Student: A lone tryptophan stands out at this site, on one of the target's helices. The target is an SRPBCC family protein from Pseudomonadota.

Target sequence: MNATPVVMTVSRTYDVPPERVFDAWLDSRNAGKWLYATPTGHMVQVDIDPCIGGKFTLVDRRDGTDVEHVGEYLEIDRPHKLVFTLTVPKYSQNVDRITVAIQPAAHGASLTLTHEAGPEAAPMQRLIEEGWAGVLGGLAEALGVG

Starting minibinder, 70 residues: MRELTPEQRERFRRFEENRPRLLAFLYQLIAFILERKLGRKPTPEELEEIKREARRRAREKVREIEEGLD

Backbone model:
Amino acid sequence: MNATPVVMTVSRTYDVPPERVFDAWLDSRNAGKWLYATPTGHMVQVDIDPCIGGKFTLVDRRDGTDVEHVGEYLEIDRPHKLVFTLTVPKYSQNVDRITVAIQPAAHGASLTLTHEAGPEAAPMQRLIEEGWAGVLGGLAEALGVG
Amino acid sequence: MRELTPEQRERFRRFEENRPRLLAFLYQLIAFILERKLGRKPTPEELEEIKREARRRAREKVREIEEGLD
């Protein structure tokens, strides 16, 4: 039986050019401040190899436990499109696909994030979207635009 | 409790078999969301309340998907 993937979409605008929004995803110096970070956690590893086939690892130490976020970049089309895989090995062996699409907008940039997951994600769809909305809000803070 | 079709029963069975991993993932996601909103660690009571509601919503979503197959 072929499983139907769950497709989740979150959008947000930013008052900076598309290049600033795009580059924040690949900036190993600053990505750990907003990407997969928690307010009370401590990001103990940020490794980003920003090329097709390159890998990333971000590890947030939460309550004494390391939560590892790993993936591989599949497409890099600055400043418009970034596609990567995502696995959080502590909780799942699933390899999800994330697409970040960025378009110019009247006052900056419009970002649409699409998360493709296996059918097990269906009951959690809204929570996963809320998680990404929070991450995208953190990106706005990191860019200084609120 | 309503009778489920064979397909619905199989979907539910697969969900329950994978439940420990799905619950761990769900709970970590809830903690991530809630810490961002609060700016602090949630209390165990706050976390359990949100986890319970999230489990209820997740079960409702499965039911909606099954009904939407019509």

Tutor: The structures here are computed, and every effect on binding comes from calculation rather than experiment. Each trial edits the parent sequence, meaning the best design so far.

Student: Is leucine 22 to asparagine, in the binder's first helix, likely to hurt the interaction?

Tutor: No, predicted binding stays about the same. A greasy side chain becomes polar, but neither version has a reliable placement on the target, so there are no contacts to compare. Leu22 stays.

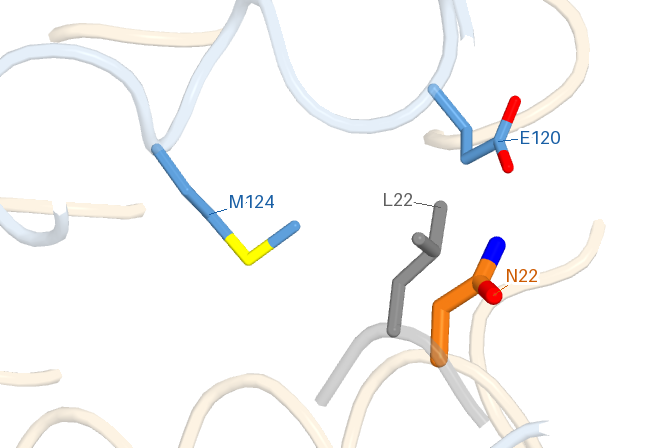
Leucine 22 to asparagine near the target's Glu120 and Met124, with the old side chain gray, the new one orange and target residues blue. The close-ups each come from a single predicted structure, whose polar contacts are dashed; only those that persist from model to model count as bonds in the text.

Student: Verdict on arginine 14 to lysine with lysine 37 to glutamine?

Tutor: Detrimental, as predicted here. These first-helix edits keep one positive charge and remove another. With the docking still uncertain, contacts cannot explain the decline, and both are dropped.

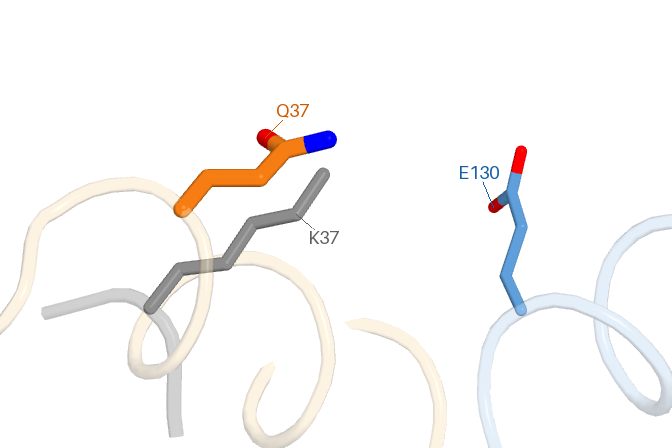
Lysine 37 to glutamine, with the target's Glu130.

Student: With phenylalanine 32 to valine and isoleucine 65 to phenylalanine, would the complex be more or less stable?

Tutor: Less stable, by prediction. The first helix loses an aromatic ring and the second gains one. No dependable arrangement emerges to show which matters, and the parent sequence stands.

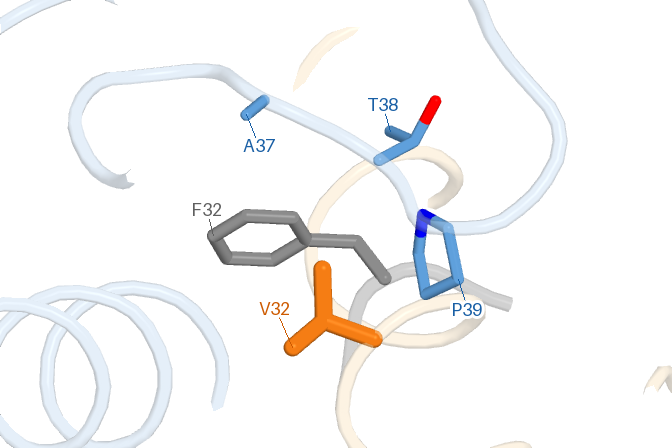
Phenylalanine 32 to valine by the target's Ala37, Thr38 and Pro39, with the old binder laid onto the new pose.

Student: Does leucine 26 to phenylalanine with valine 62 to isoleucine bind worse than the parent sequence?

Tutor: No, it is predicted to be about equivalent. Each helix gets a larger hydrophobic side chain, yet the binder's position remains unsettled. Neither edit is kept.

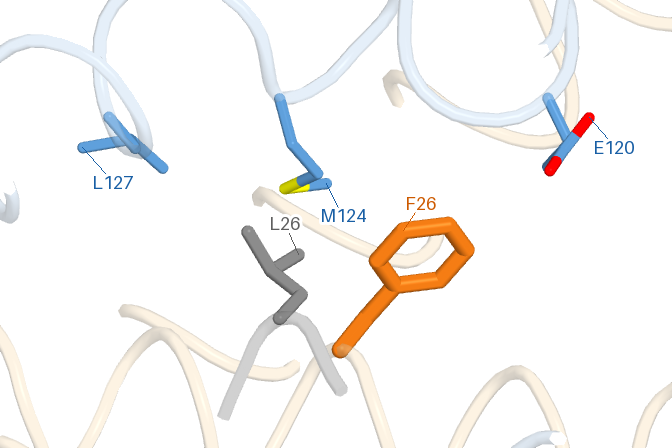
Leucine 26 to phenylalanine, with the target's Glu120, Met124 and Leu127.

Student: Are phenylalanine 25 to tyrosine and alanine 31 to tyrosine likely to hurt?

Tutor: No, together they should help, and the model now places the binder with confidence. On its first helix, Tyr25 lies against the target's Val88, Tyr91 and Met124, while Tyr31 meets the target's Arg62 and Asp63. Tyrosine offers a broad ring with a polar tip, which plausibly suits such partly polar surfaces. The credit cannot be divided, and both enter the parent sequence.

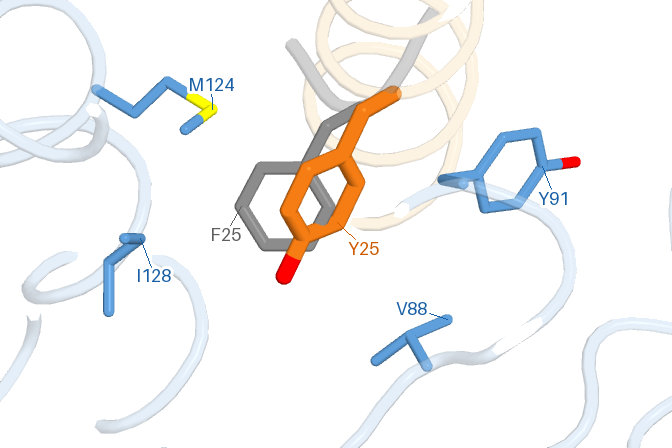
Phenylalanine 25 to tyrosine, with the target's Val88, Tyr91, Met124 and Ile128.

Student: What is the verdict on glutamate 35 to glutamine?

Tutor: Beneficial in the prediction, so it is carried forward. Both versions of this first-helix residue hydrogen-bond to the target's Thr40, including its backbone. Packing shifts from Thr38 and Thr40 to Pro39 and Thr40, while the binder's Leu22 leaves the target's Met124. A neutral amide may be easier than a charge to bury against this uncharged stretch of loop.

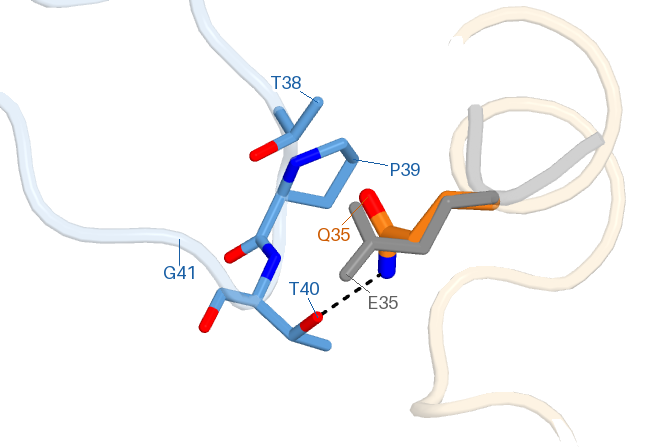
Glutamate 35 to glutamine, with the target's Thr38, Pro39, Thr40 and Gly41.

Student: Would tyrosine 31 to histidine make the complex more or less stable?

Tutor: Far less stable, the model suggests. Tyr31 rests on the target's Arg62 and Asp63, whereas with histidine the binder has no reliable placement. The smaller, more polar ring may cover that pair poorly. Tyr31 stays.

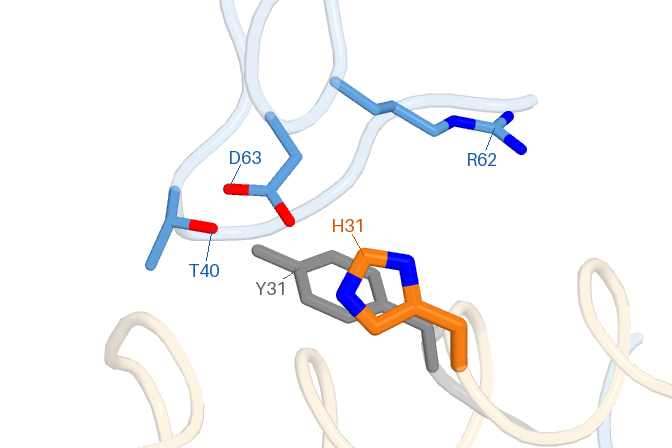
Tyrosine 31 to histidine, with the target's Thr40, Arg62 and Asp63.

Student: Is the leucine 26 to methionine variant a worse binder?

Tutor: Yes, it is predicted to be worse. Methionine keeps leucine's contact with the target's Met124 and adds Pro123. However, the binder's Leu29 loses the target's Ile128, and its Gln35 loses the hydrogen bond to the Thr40 backbone. The longer side chain may shift the helix, so leucine is retained.

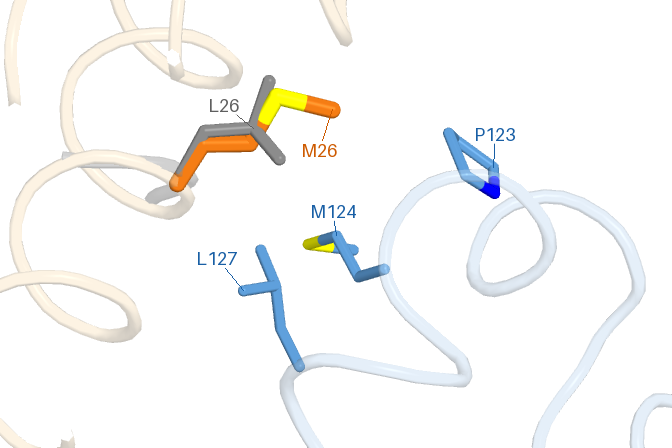
Leucine 26 to methionine, with the target's Pro123, Met124 and Leu127.

Student: Is isoleucine 30 to threonine likely to weaken the interaction?

Tutor: Yes, it likely weakens it greatly. Ile30, on the first helix, presses against the target's Leu127, and with threonine the docking becomes uncertain. A shorter side chain bearing a hydroxyl is probably a poor partner for leucine. The edit is discarded.

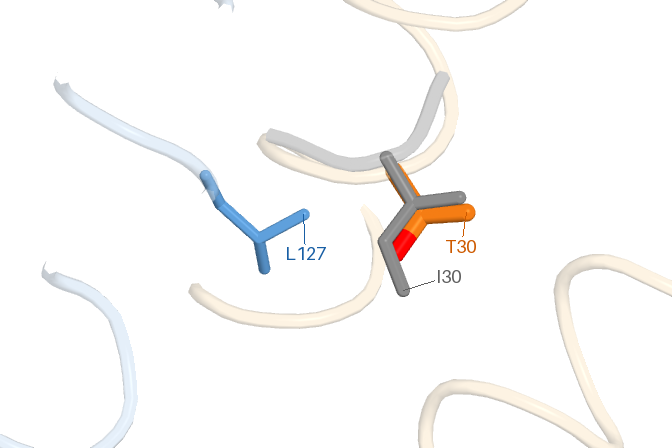
Isoleucine 30 to threonine by the target's Leu127, with the variant laid onto the earlier design's pose.

Student: Your verdict on arginine 36 to tryptophan with lysine 41 to leucine?

Tutor: Strongly detrimental, by prediction. Arg36, late in the first helix, hydrogen-bonds to the backbones of the target's Ala37 and Gly134 and lies against Pro39 and Gly134. Lys41, in the binder's loop, touches the target's Thr40. The variant has no trustworthy placement. Tryptophan probably cannot reproduce arginine's reach and bonding, but the lysine edit could also be responsible. Neither is kept.

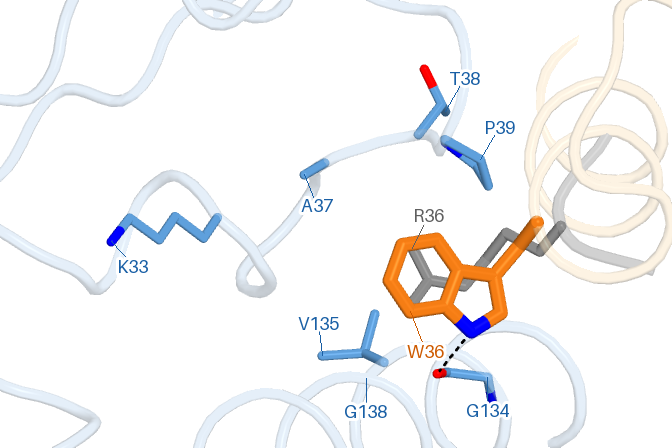
Arginine 36 to tryptophan, with the target's Lys33, Ala37, Thr38, Pro39, Gly134, Val135 and Gly138.

Student: If glutamine 35 to phenylalanine went in, would the complex gain or lose stability?

Tutor: It is expected to lose a great deal. Gln35 nestles against the target's Pro39 and Thr40, hydrogen-bonding to the latter, while phenylalanine leaves the binder's position unresolved. Glutamate and glutamine can both make those bonds, and a bulky nonpolar ring cannot, which may explain it. Gln35 remains.

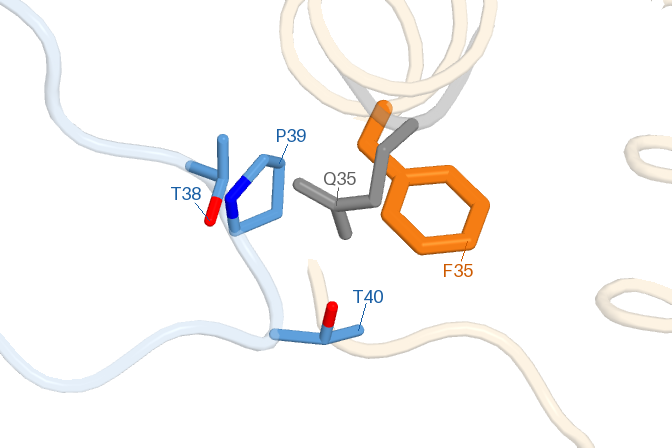
Glutamine 35 to phenylalanine, with the target's Thr38, Pro39 and Thr40.

Student: Does proline 42 to alanine bind worse than the parent sequence?

Tutor: No, it is predicted to bind far better, and it becomes the parent sequence. In the loop between the binder's helices, proline has no consistent target contact and alanine only grazes Thr40. The larger changes lie elsewhere: the binder's Tyr27, Tyr31 and Phe32 gain packing on the target's Asp63, Thr38 and Ala37, respectively. Meanwhile the binder's Leu29 leaves Met124 and its Arg57 leaves Leu127. Removing proline's backbone constraint may let the first helix seat better.

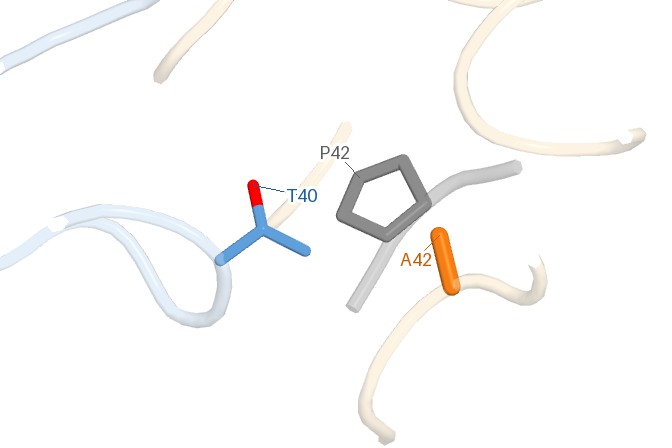
Proline 42 to alanine by the target's Thr40, with the old binder laid onto the new pose.

Student: Should phenylalanine 32 to isoleucine with glutamine 35 to valine hurt the interaction?

Tutor: Yes, it likely does. The binder's Phe32 fits among the target's Tyr36, Ala37, Thr38, Arg62, Gly131, Gly134 and Val135, whereas isoleucine reaches only Thr38. Val35 touches just Pro39 and gives up the Thr40 hydrogen bonds. The binder's Tyr27 and Gln28 also lose the target's Asp63 and Val67, respectively, though Leu22 regains Met124. Lost filling and lost bonding could each contribute, and the pair is dropped.

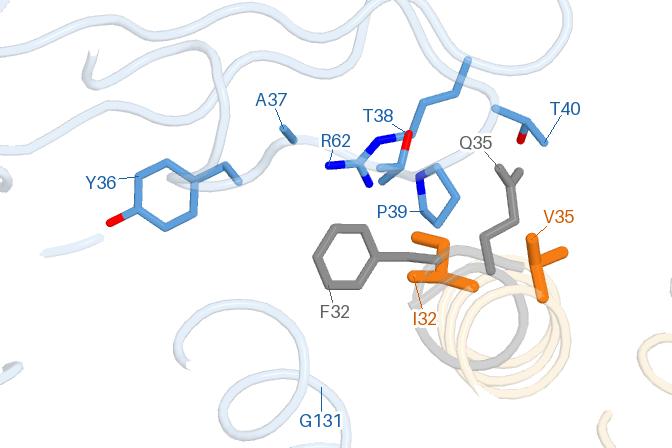
Phenylalanine 32 to isoleucine and glutamine 35 to valine, with the target's Tyr36, Ala37, Thr38, Pro39, Thr40, Arg62 and Gly131.

Student: Verdict on isoleucine 33 to proline?

Tutor: Severely detrimental in the prediction. Ile33 lies against the target's Leu127, Glu130 and Gly131, and proline leaves no convincing docking. It lacks the backbone hydrogen that a helix needs, so it probably distorts the first helix as well as removing packing. Ile33 stays.

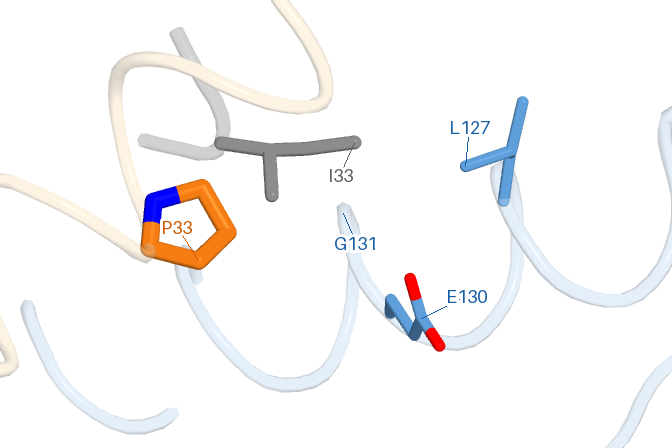
Isoleucine 33 to proline, with the target's Leu127, Glu130 and Gly131.

Student: Would the complex be more or less stable with lysine 37 to histidine?

Tutor: About equally stable, as modelled. Lys37, at the end of the first helix, forms a salt bridge with the target's Glu130, which histidine merely brushes. The binder's Phe32 also loses the target's Gly134. The bridge seems to contribute little, perhaps because water competes for it. The parent sequence is unchanged.

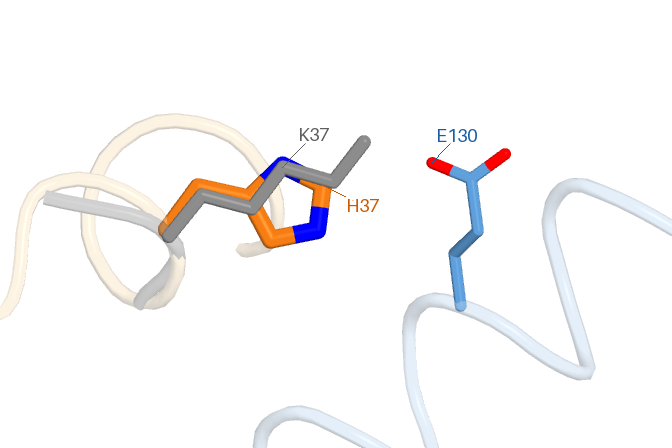
Lysine 37 to histidine, with the target's Glu130.

Student: Is the leucine 26 to tryptophan variant worse at binding?

Tutor: Yes, far worse by prediction, so it is not kept. Tryptophan holds the target's Met124 and adds Leu127, but the binder's Leu29 loses Ile128, Phe32 loses Gly134, and Lys37 loses its bridge to Glu130. As with methionine, extra reach here may unseat the helix. Phenylalanine made little difference, but it came with another edit and before the binder had a settled position.

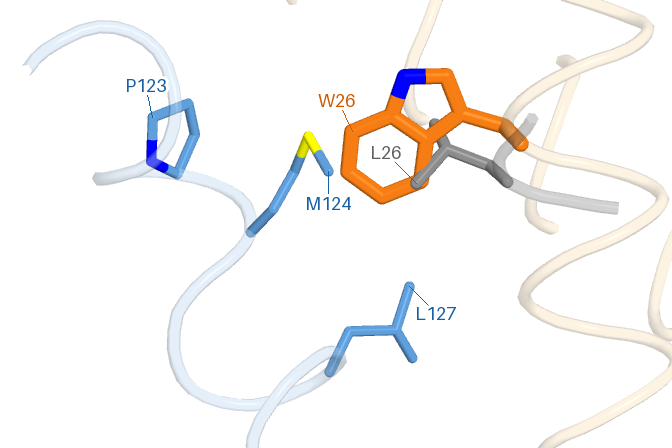
Leucine 26 to tryptophan, with the target's Pro123, Met124 and Leu127.

Student: Which design comes out best overall?

Tutor: The one combining phenylalanine 25 to tyrosine, alanine 31 to tyrosine, glutamate 35 to glutamine and proline 42 to alanine. Its predicted binding is far better than the start's, with a confidently modelled interface.

Final sequence: MRELTPEQRERFRRFEENRPRLLAYLYQLIYFILQRKLGRKATPEELEEIKREARRRAREKVREIEEGLD

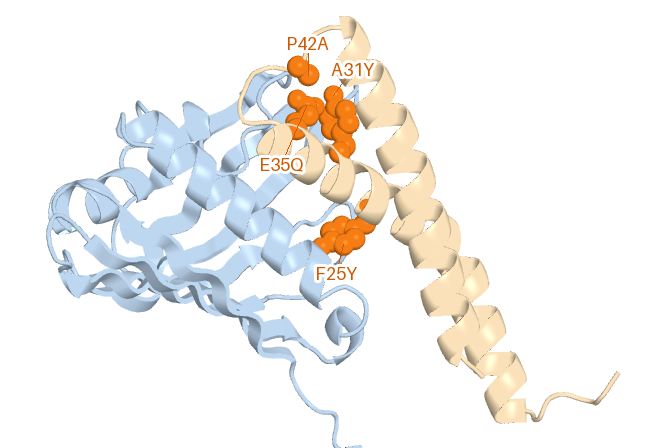
The whole final complex, with the target pale blue, the binder pale orange and side chains that differ from the start as orange spheres.

Student: So what does this target want from a binder?

Tutor: The predictions favor an unbroken first helix with a hydrophobic face. The binder's Leu26, Leu29, Ile30 and Ile33 cover the target helix around Met124, Leu127 and Ile128, while Phe32 fills the space between that helix and the target's Ala37 loop. Tyrosines flank this face, Tyr25 against the target's Tyr91 and Met124, and Tyr31 against Thr38, Arg62 and Asp63.

Polar side chains complete the fit. Binder position 35 does best with a neutral amide bonding to the target's Thr40, and Arg36 reaches the target's Ala37 backbone and Glu141. The binder's Arg21, Tyr27 and Gln28 hydrogen-bond to the target's Tyr91 backbone, Asp63 and Arg62, respectively, though no trial tests them. The salt bridge from Lys37 appears dispensable.

In the binder, the predictions favor alanine over proline at loop position 42. They argue against methionine or tryptophan at 26, threonine at 30, histidine at 31, proline at 33 and nonpolar side chains at 35. Shrinking Phe32 or replacing Arg36 also looks risky, although those edits only appear alongside others.